A binder at this site has to satisfy several kinds of chemistry at once: a serine-rich loop offers hydrogen bonds, while the helices beside it mix small, hydrophobic and charged side chains. The target is a UPF0033 domain-containing protein from the TACK group, and the binder is an antibody Fv.

Target sequence: MSSLKIYKELDLTSSSCAGPIGELSSVIDELRDGEAVKVILGDEATKKDITLWSKKKGLKIVQESQEGSKYVLLISK

Starting design: VH: EVQLVQSGAEVKKPGSSVKVSCKASGYTFTDYYIHWVRQAPGQGLEWIGEIHVAYDLTKYNQKFKDRATLTVDKSTSTAYMELSSLRSEDTAVYYCARLDYFSGTGAMDVWGQGTLVTVSS VL: DIQMTQSPSSVSASVGDRVTITCKASQSVRNYLAWYQQKPGKSPKLLIYKGNNRASGVPSRFSDSGSGTDFTLTISSLQPEDFATYFCQQSYSYPGTFGGGTKVEIK

Here is the predicted structure of the unmutated complex.
Amino acid sequence: MSSLKIYKELDLTSSSCAGPIGELSSVIDELRDGEAVKVILGDEATKKDITLWSKKKGLKIVQESQEGSKYVLLISK
Amino acid sequence: EVQLVQSGAEVKKPGSSVKVSCKASGYTFTDYYIHWVRQAPGQGLEWIGEIHVAYDLTKYNQKFKDRATLTVDKSTSTAYMELSSLRSEDTAVYYCARLDYFSGTGAMDVWGQGTLVTVSS
Amino acid sequence: DIQMTQSPSSVSASVGDRVTITCKASQSVRNYLAWYQQKPGKSPKLLIYKGNNRASGVPSRFSDSGSGTDFTLTISSLQPEDFATYFCQQSYSYPGTFGGGTKVEIK
């Protein structure tokens, strides 16, 4: 697997509703090939929202992990 | 045309339950959240909760978590809100509304017409 | 919960007046703020979302300014059809809370 540079880390653990997708959408517009955004989320529903959104936008979830009660996604183009 | 059409007005006694329906048409039901918001007479708007239609996942305002149940029937493109243990202060117009989770707008762009629920002894 | 404080609670104005309505959040909601118009007996209608975007079909006399905690809805030239109650809502943090509303009355 090729190495990816983390362009930005978004801590969205306290975000709700459309907040996480809005934040992520802004960052994805800046993202280039070879870069990823690290997203930290506070609940499973938000993680599933981001996962579905990423797939429909043609993005890749390169890594998915859980750190305690937090969900961590690495998302690239 | 995009529409959310709600079930008719209801009169309930304290302690009972109500289930309000919200039928969606004119768009892809699974691309949206359905939110539920209520408005007591002469009062502002209060968010009850949301359901992610595609995953059948709910979030509730903590005030309602033990009394409200949000569900969807994807086969009929219909969302439901059930509120149990009704009290007189639950008298309100109940709205469903959709929110596009892909756009990142954070806003409810289409609302149902509202369902008046009256709780009286 | 993020408290949304809306002022004034009501305003009486003449056709053609500039009307401003403020909405203050108890903590930053960044730009995740929407404005709704509600006419008597009707459901709310989305006017502005994400701080600076008008919904489809909303006249250009409606605008929003601000970010973080302080937001202002402006109606640049009040029209007779603008008689309504206006609500802000934050969608940054659960629960998505609304302001208390501002009733705009035409003199």

All structures and outcomes here are model predictions, untested by experiment. Numbering is sequential along each chain; binder residues are marked VH or VL. Each trial is compared with the parent, the best design so far.

Q: Please excuse the basic question, but what does VH Tyr55Met do to affinity for the target?

A: It is predicted to reduce it. A flexible thioether replaces an aromatic ring in CDR-H2. Neither design is placed reliably on the target, so contacts cannot explain the loss. The tyrosine stays.

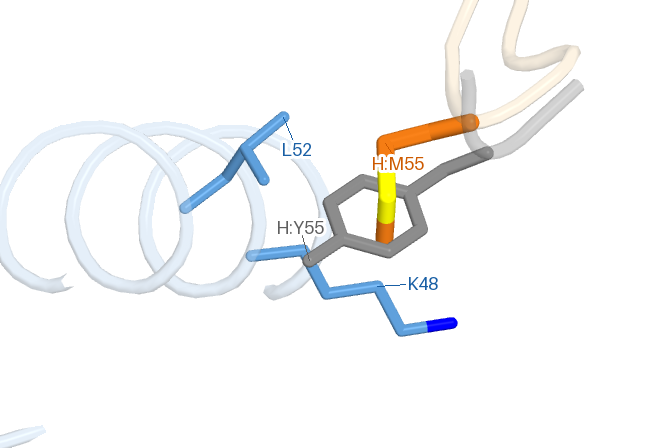
VH Tyr55Met near target Lys48 and Leu52, with the old side chain gray, the new one orange and target residues blue. Throughout, dashed lines are the polar contacts of just the one model drawn; only those that persist from model to model count as bonds in the text.

Q: Is VH Tyr101Gln favourable or unfavourable for binding?

A: Neither; it looks neutral in the model. The glutamine, in CDR-H3, rests against target Asp49, but the parent's placement is too uncertain for comparison. The mutation is not kept.

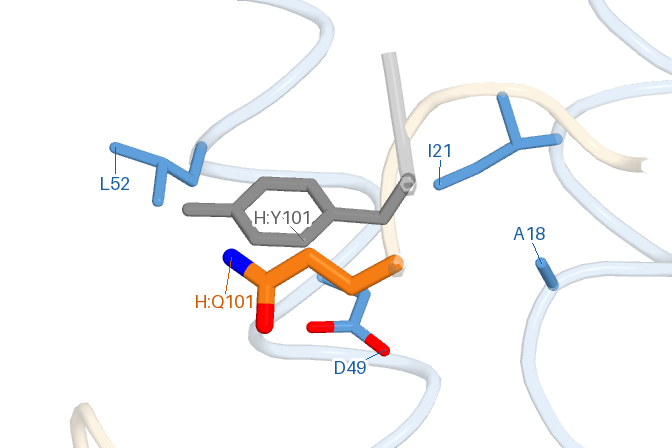
VH Tyr101Gln with target Ala18, Ile21, Asp49 and Leu52.

Q: Does VH Gly104Gln weaken the interaction between binder and target?

A: Yes, it weakens the predicted interaction. Adding a side chain may crowd CDR-H3 or restrict its backbone, though neither complex is modelled well enough to tell. The glycine stays.

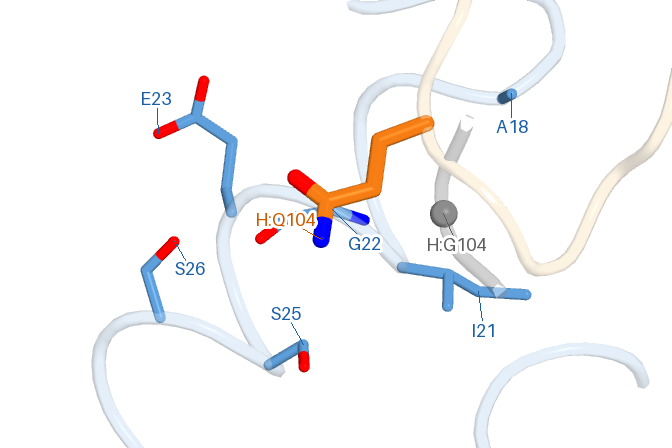
VH Gly104Gln with target residues including Ile21, Gly22 and Glu23.

Q: What does VL Lys50Ser do to affinity?

A: It leaves predicted affinity about the same. This CDR-L2 position loses length and a positive charge. The lysine's contacts are uncertain, and the serine makes no lasting contact with the target, suggesting a peripheral position. The parent stands.

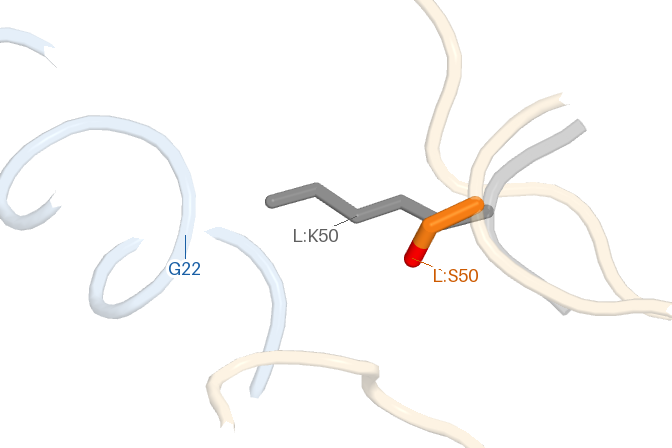
VL Lys50Ser with target Gly22.

Q: Is VL Tyr32Lys favourable or unfavourable for binding?

A: Unfavourable, by prediction. CDR-L1 trades a broad aromatic surface for a flexible, charged chain. That may cost packing, but neither design has a dependable pose to show it. The tyrosine is retained.

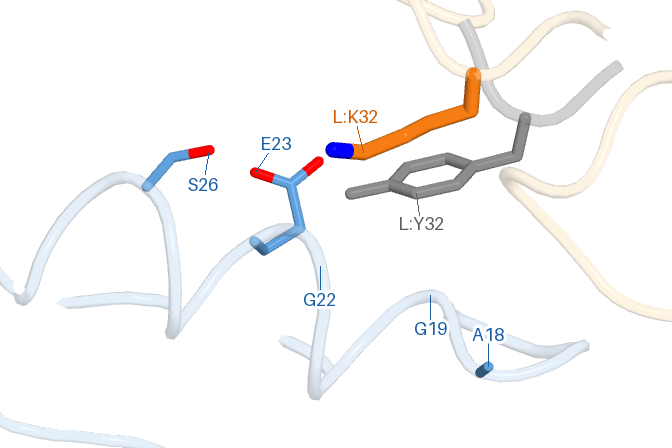
VL Tyr32Lys with target Ala18, Gly19, Gly22, Glu23 and Ser26.

Q: Does VH Leu57Met weaken the interaction?

A: No, the computed interaction is essentially unaffected. The methionine, in CDR-H2, lies against target Ala45 and Lys48. The leucine's contacts are unresolved, but two hydrophobic chains of similar size could serve alike. The leucine stays.

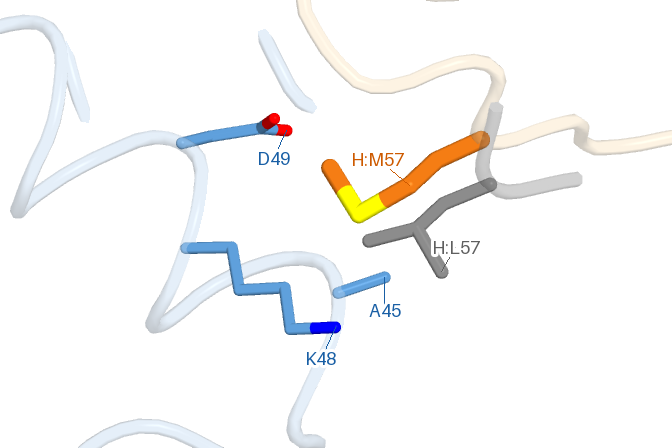
VH Leu57Met with target Ala45, Lys48 and Asp49.

Q: What does VH Phe102Asn do to affinity?

A: It reduces predicted affinity. A small polar amide replaces a hydrophobic ring in CDR-H3. Lost nonpolar surface is a plausible cause, although both poses are too uncertain to confirm it. The parent is unchanged.

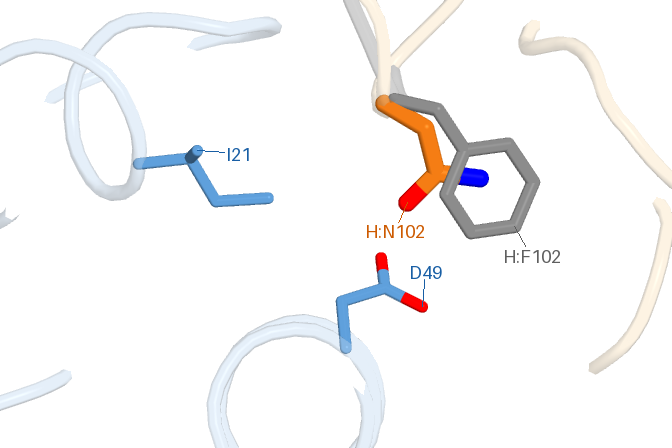
VH Phe102Asn with target Ile21 and Asp49, the old binder laid onto the new pose.

Q: Is VL Tyr92Trp favourable or unfavourable for binding?

A: Favourable, with a large predicted gain. The parent has no reliable placement, whereas the tryptophan, in CDR-L3, nestles against target Ser14, Ser15, Gly19 and Glu23. It hydrogen-bonds to the side chain and backbone of target Ser14, and its own backbone bonds to target Ser15 and the backbones of Ser16 and Cys17. The larger ring probably helps seat one loop against the other. This variant becomes the parent.

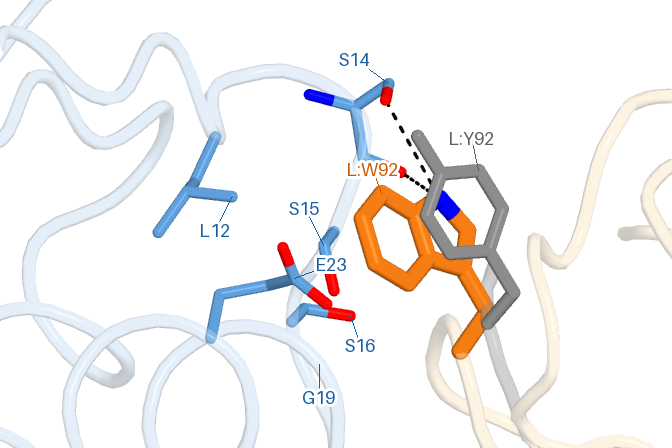
VL Tyr92Trp with target residues including Ser14, Ser15, Ser16 and Glu23.

Q: Does VL Gly96Phe weaken the interaction?

A: No, the modelled interaction tightens. The glycine, in CDR-L3, has no consistent target contact, while the phenylalanine reaches target Ser16, and the pose shifts. VH Tyr33 now touches target Cys17, and both VH Tyr33 and VH His52 hydrogen-bond to target Asp49. Salt bridges from VH Asp31 to target Lys56 and from VH Lys59 to target Asp49 disappear, as does contact between VH Tyr55 and target Leu52. The benefit may come from this reseating as well as from filling space. The mutation is carried forward.

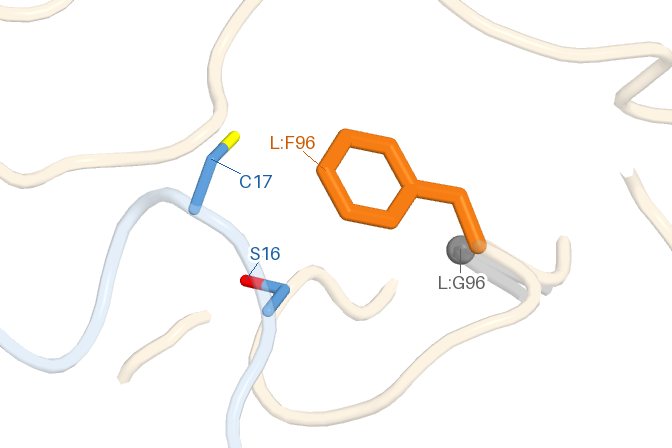
VL Gly96Phe with target Ser16 and Cys17, the old binder laid onto the new pose.

Q: What does VH His52Ser do to affinity?

A: It sharply reduces predicted affinity. The histidine, in CDR-H2, hydrogen-bonds to target Asp49, while the serine keeps no steady hold on the target. Serine can also donate a hydrogen bond, but is probably too short to reach the carboxylate. The histidine stays.

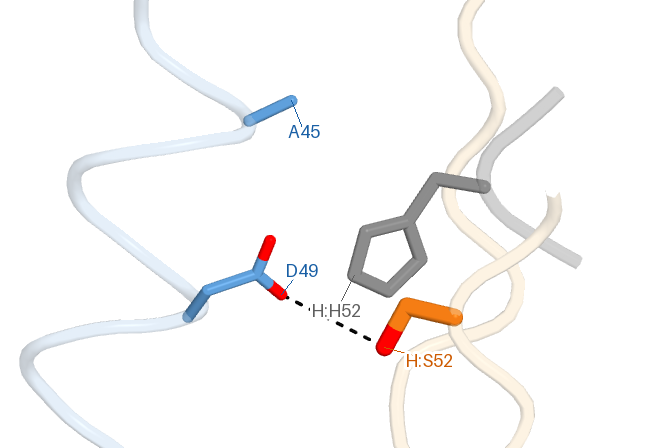
VH His52Ser with target Ala45 and Asp49.

Q: Is VH Gly104Leu favourable or unfavourable for binding?

A: Strongly unfavourable in the model. The glycine only grazes target Ala18, Ile21 and Gly22, and the bulkier leucine finds no stable contact. VL Tyr32 gains a hydrogen bond to the backbone of target Gly19 but loses touch with Gly22. Since glutamine also fares worse here, CDR-H3 seems to need glycine's smallness or backbone freedom. The parent stands.

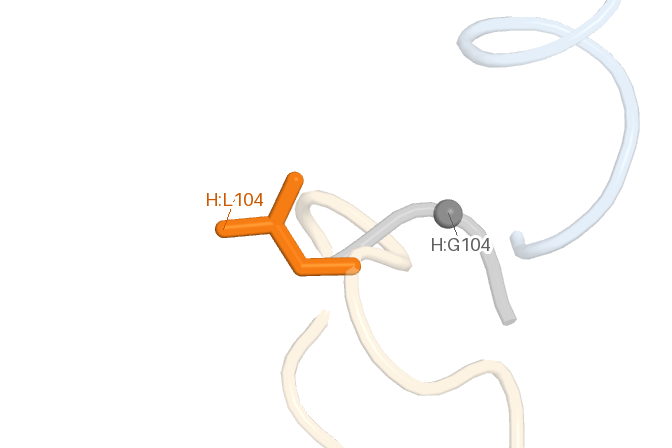
VH Gly104Leu, the old binder laid onto the new pose, with no target residue close enough to draw.

Q: Does VH Gly106Met weaken the interaction?

A: Yes, the predicted interaction weakens greatly. The glycine, in CDR-H3, just brushes target Ala18; the methionine presses on both Ala18 and Ile21. VH Tyr101 moves from target Asp49 to Ile21, and VL Tyr32 loses its packing against target Glu23, while VH Tyr33 and VH Tyr55 gain packing against target Asp49 and Leu52, respectively. The contacts do not readily explain so large a loss, though the bulk may strain a close fit. The glycine is retained.

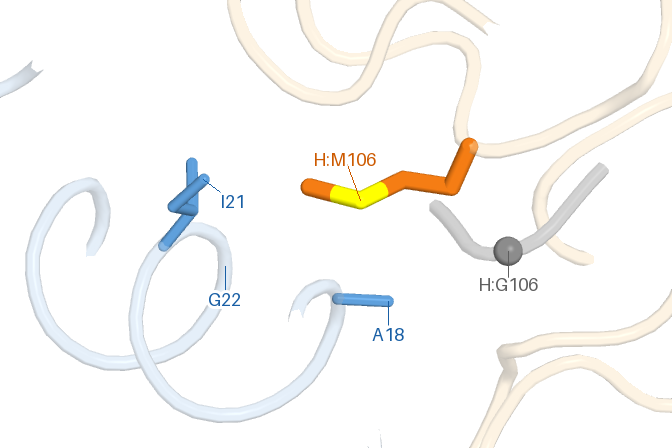
VH Gly106Met with target Ala18, Ile21 and Gly22.

Q: What does VH Tyr101Pro do to affinity?

A: It raises predicted affinity. Both residues lie against target Asp49, but with proline, VH Leu99 gains contact with target Cys17 and VH Phe102 with target Ile21. Glutamine's neutral result in an earlier parent suggests that the aromatic ring is dispensable. Proline may add a backbone constraint that positions its CDR-H3 neighbours. This variant becomes the parent.

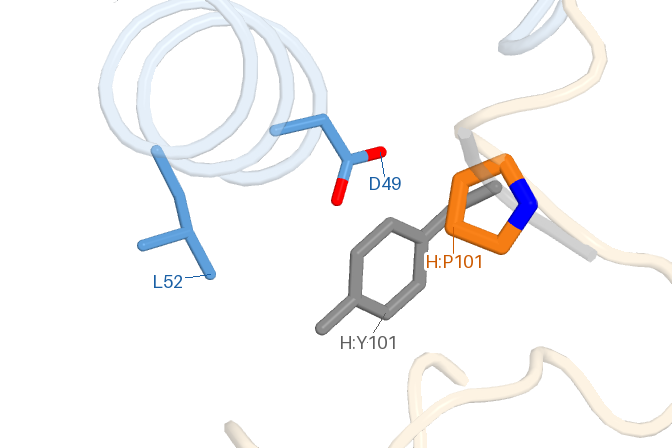
VH Tyr101Pro with target Asp49 and Leu52.

Q: Is VH Tyr55Phe favourable or unfavourable for binding?

A: Neither; the prediction is roughly neutral. Both rings rest on target Lys48, and phenylalanine also meets Leu52. Together with the earlier loss for methionine, this suggests that the ring matters more than its hydroxyl. The tyrosine stays.

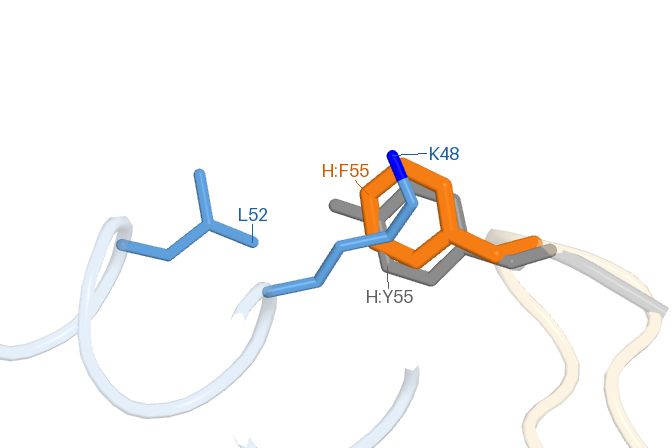
VH Tyr55Phe with target Lys48 and Leu52.

Q: Does VL Tyr94Gln weaken the interaction?

A: Yes, it is predicted to. The tyrosine, in CDR-L3, covers target Ser16 and Cys17 and hydrogen-bonds to the Cys17 backbone; the glutamine touches and bonds only to Ser16. Backbone hydrogen bonds from VL Ser91 and VL Trp92 to target Ser16 are lost, along with contact between VL Tyr32 and target Ala18. New hydrogen bonds from VL Trp92 to target Ser15 and VL Tyr32 to target Gly19, plus contact between VH Phe102 and target Asp49, apparently fail to compensate. The mutation is not kept.

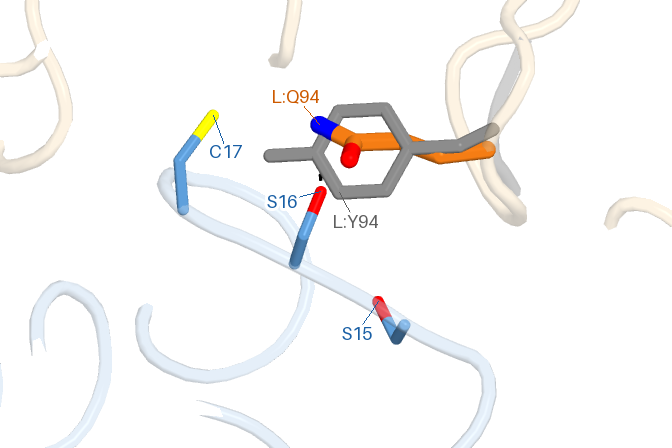
VL Tyr94Gln with target Ser15, Ser16 and Cys17.

The best design in the series carries VH Tyr101Pro + VL Tyr92Trp + VL Gly96Phe and is predicted to bind far better than the start.

Final design: VH: EVQLVQSGAEVKKPGSSVKVSCKASGYTFTDYYIHWVRQAPGQGLEWIGEIHVAYDLTKYNQKFKDRATLTVDKSTSTAYMELSSLRSEDTAVYYCARLDPFSGTGAMDVWGQGTLVTVSS VL: DIQMTQSPSSVSASVGDRVTITCKASQSVRNYLAWYQQKPGKSPKLLIYKGNNRASGVPSRFSDSGSGTDFTLTISSLQPEDFATYFCQQSWSYPFTFGGGTKVEIK

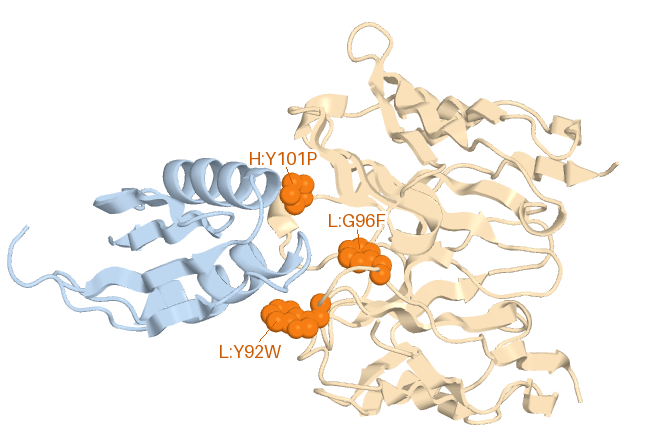
The final complex, with the target pale blue, the binder pale orange and side chains that differ from the start as orange spheres.

At the target's serine-rich loop, the predictions favour aromatic side chains: VL Trp92, Tyr94 and Phe96, supported by backbone hydrogen bonds to target Ser16. Nearby, target Glu23 takes hydrogen bonds from VL Tyr32 and a salt bridge from VL Arg30.

At target Asp49, they favour hydrogen-bond donors with enough reach, supplied by VH His52 and VH Tyr33. A ring at VH 55 and a hydrophobic chain at VH 57 cover target Lys48, while VH Lys59 pairs with target Asp43. The roles of VL Arg30, VH Tyr33 and VH Lys59 rest on modelled contacts alone.

In CDR-H3, the predictions favour proline at VH 101 and a hydrophobic ring at VH 102, against target Ile21, Leu52, Trp53 and Lys56. They disfavour adding bulk at VH Gly104 or Gly106, shortening VH His52, and exchanging the rings at VH 102, VL 32 or VL 94 for polar, nonaromatic chains.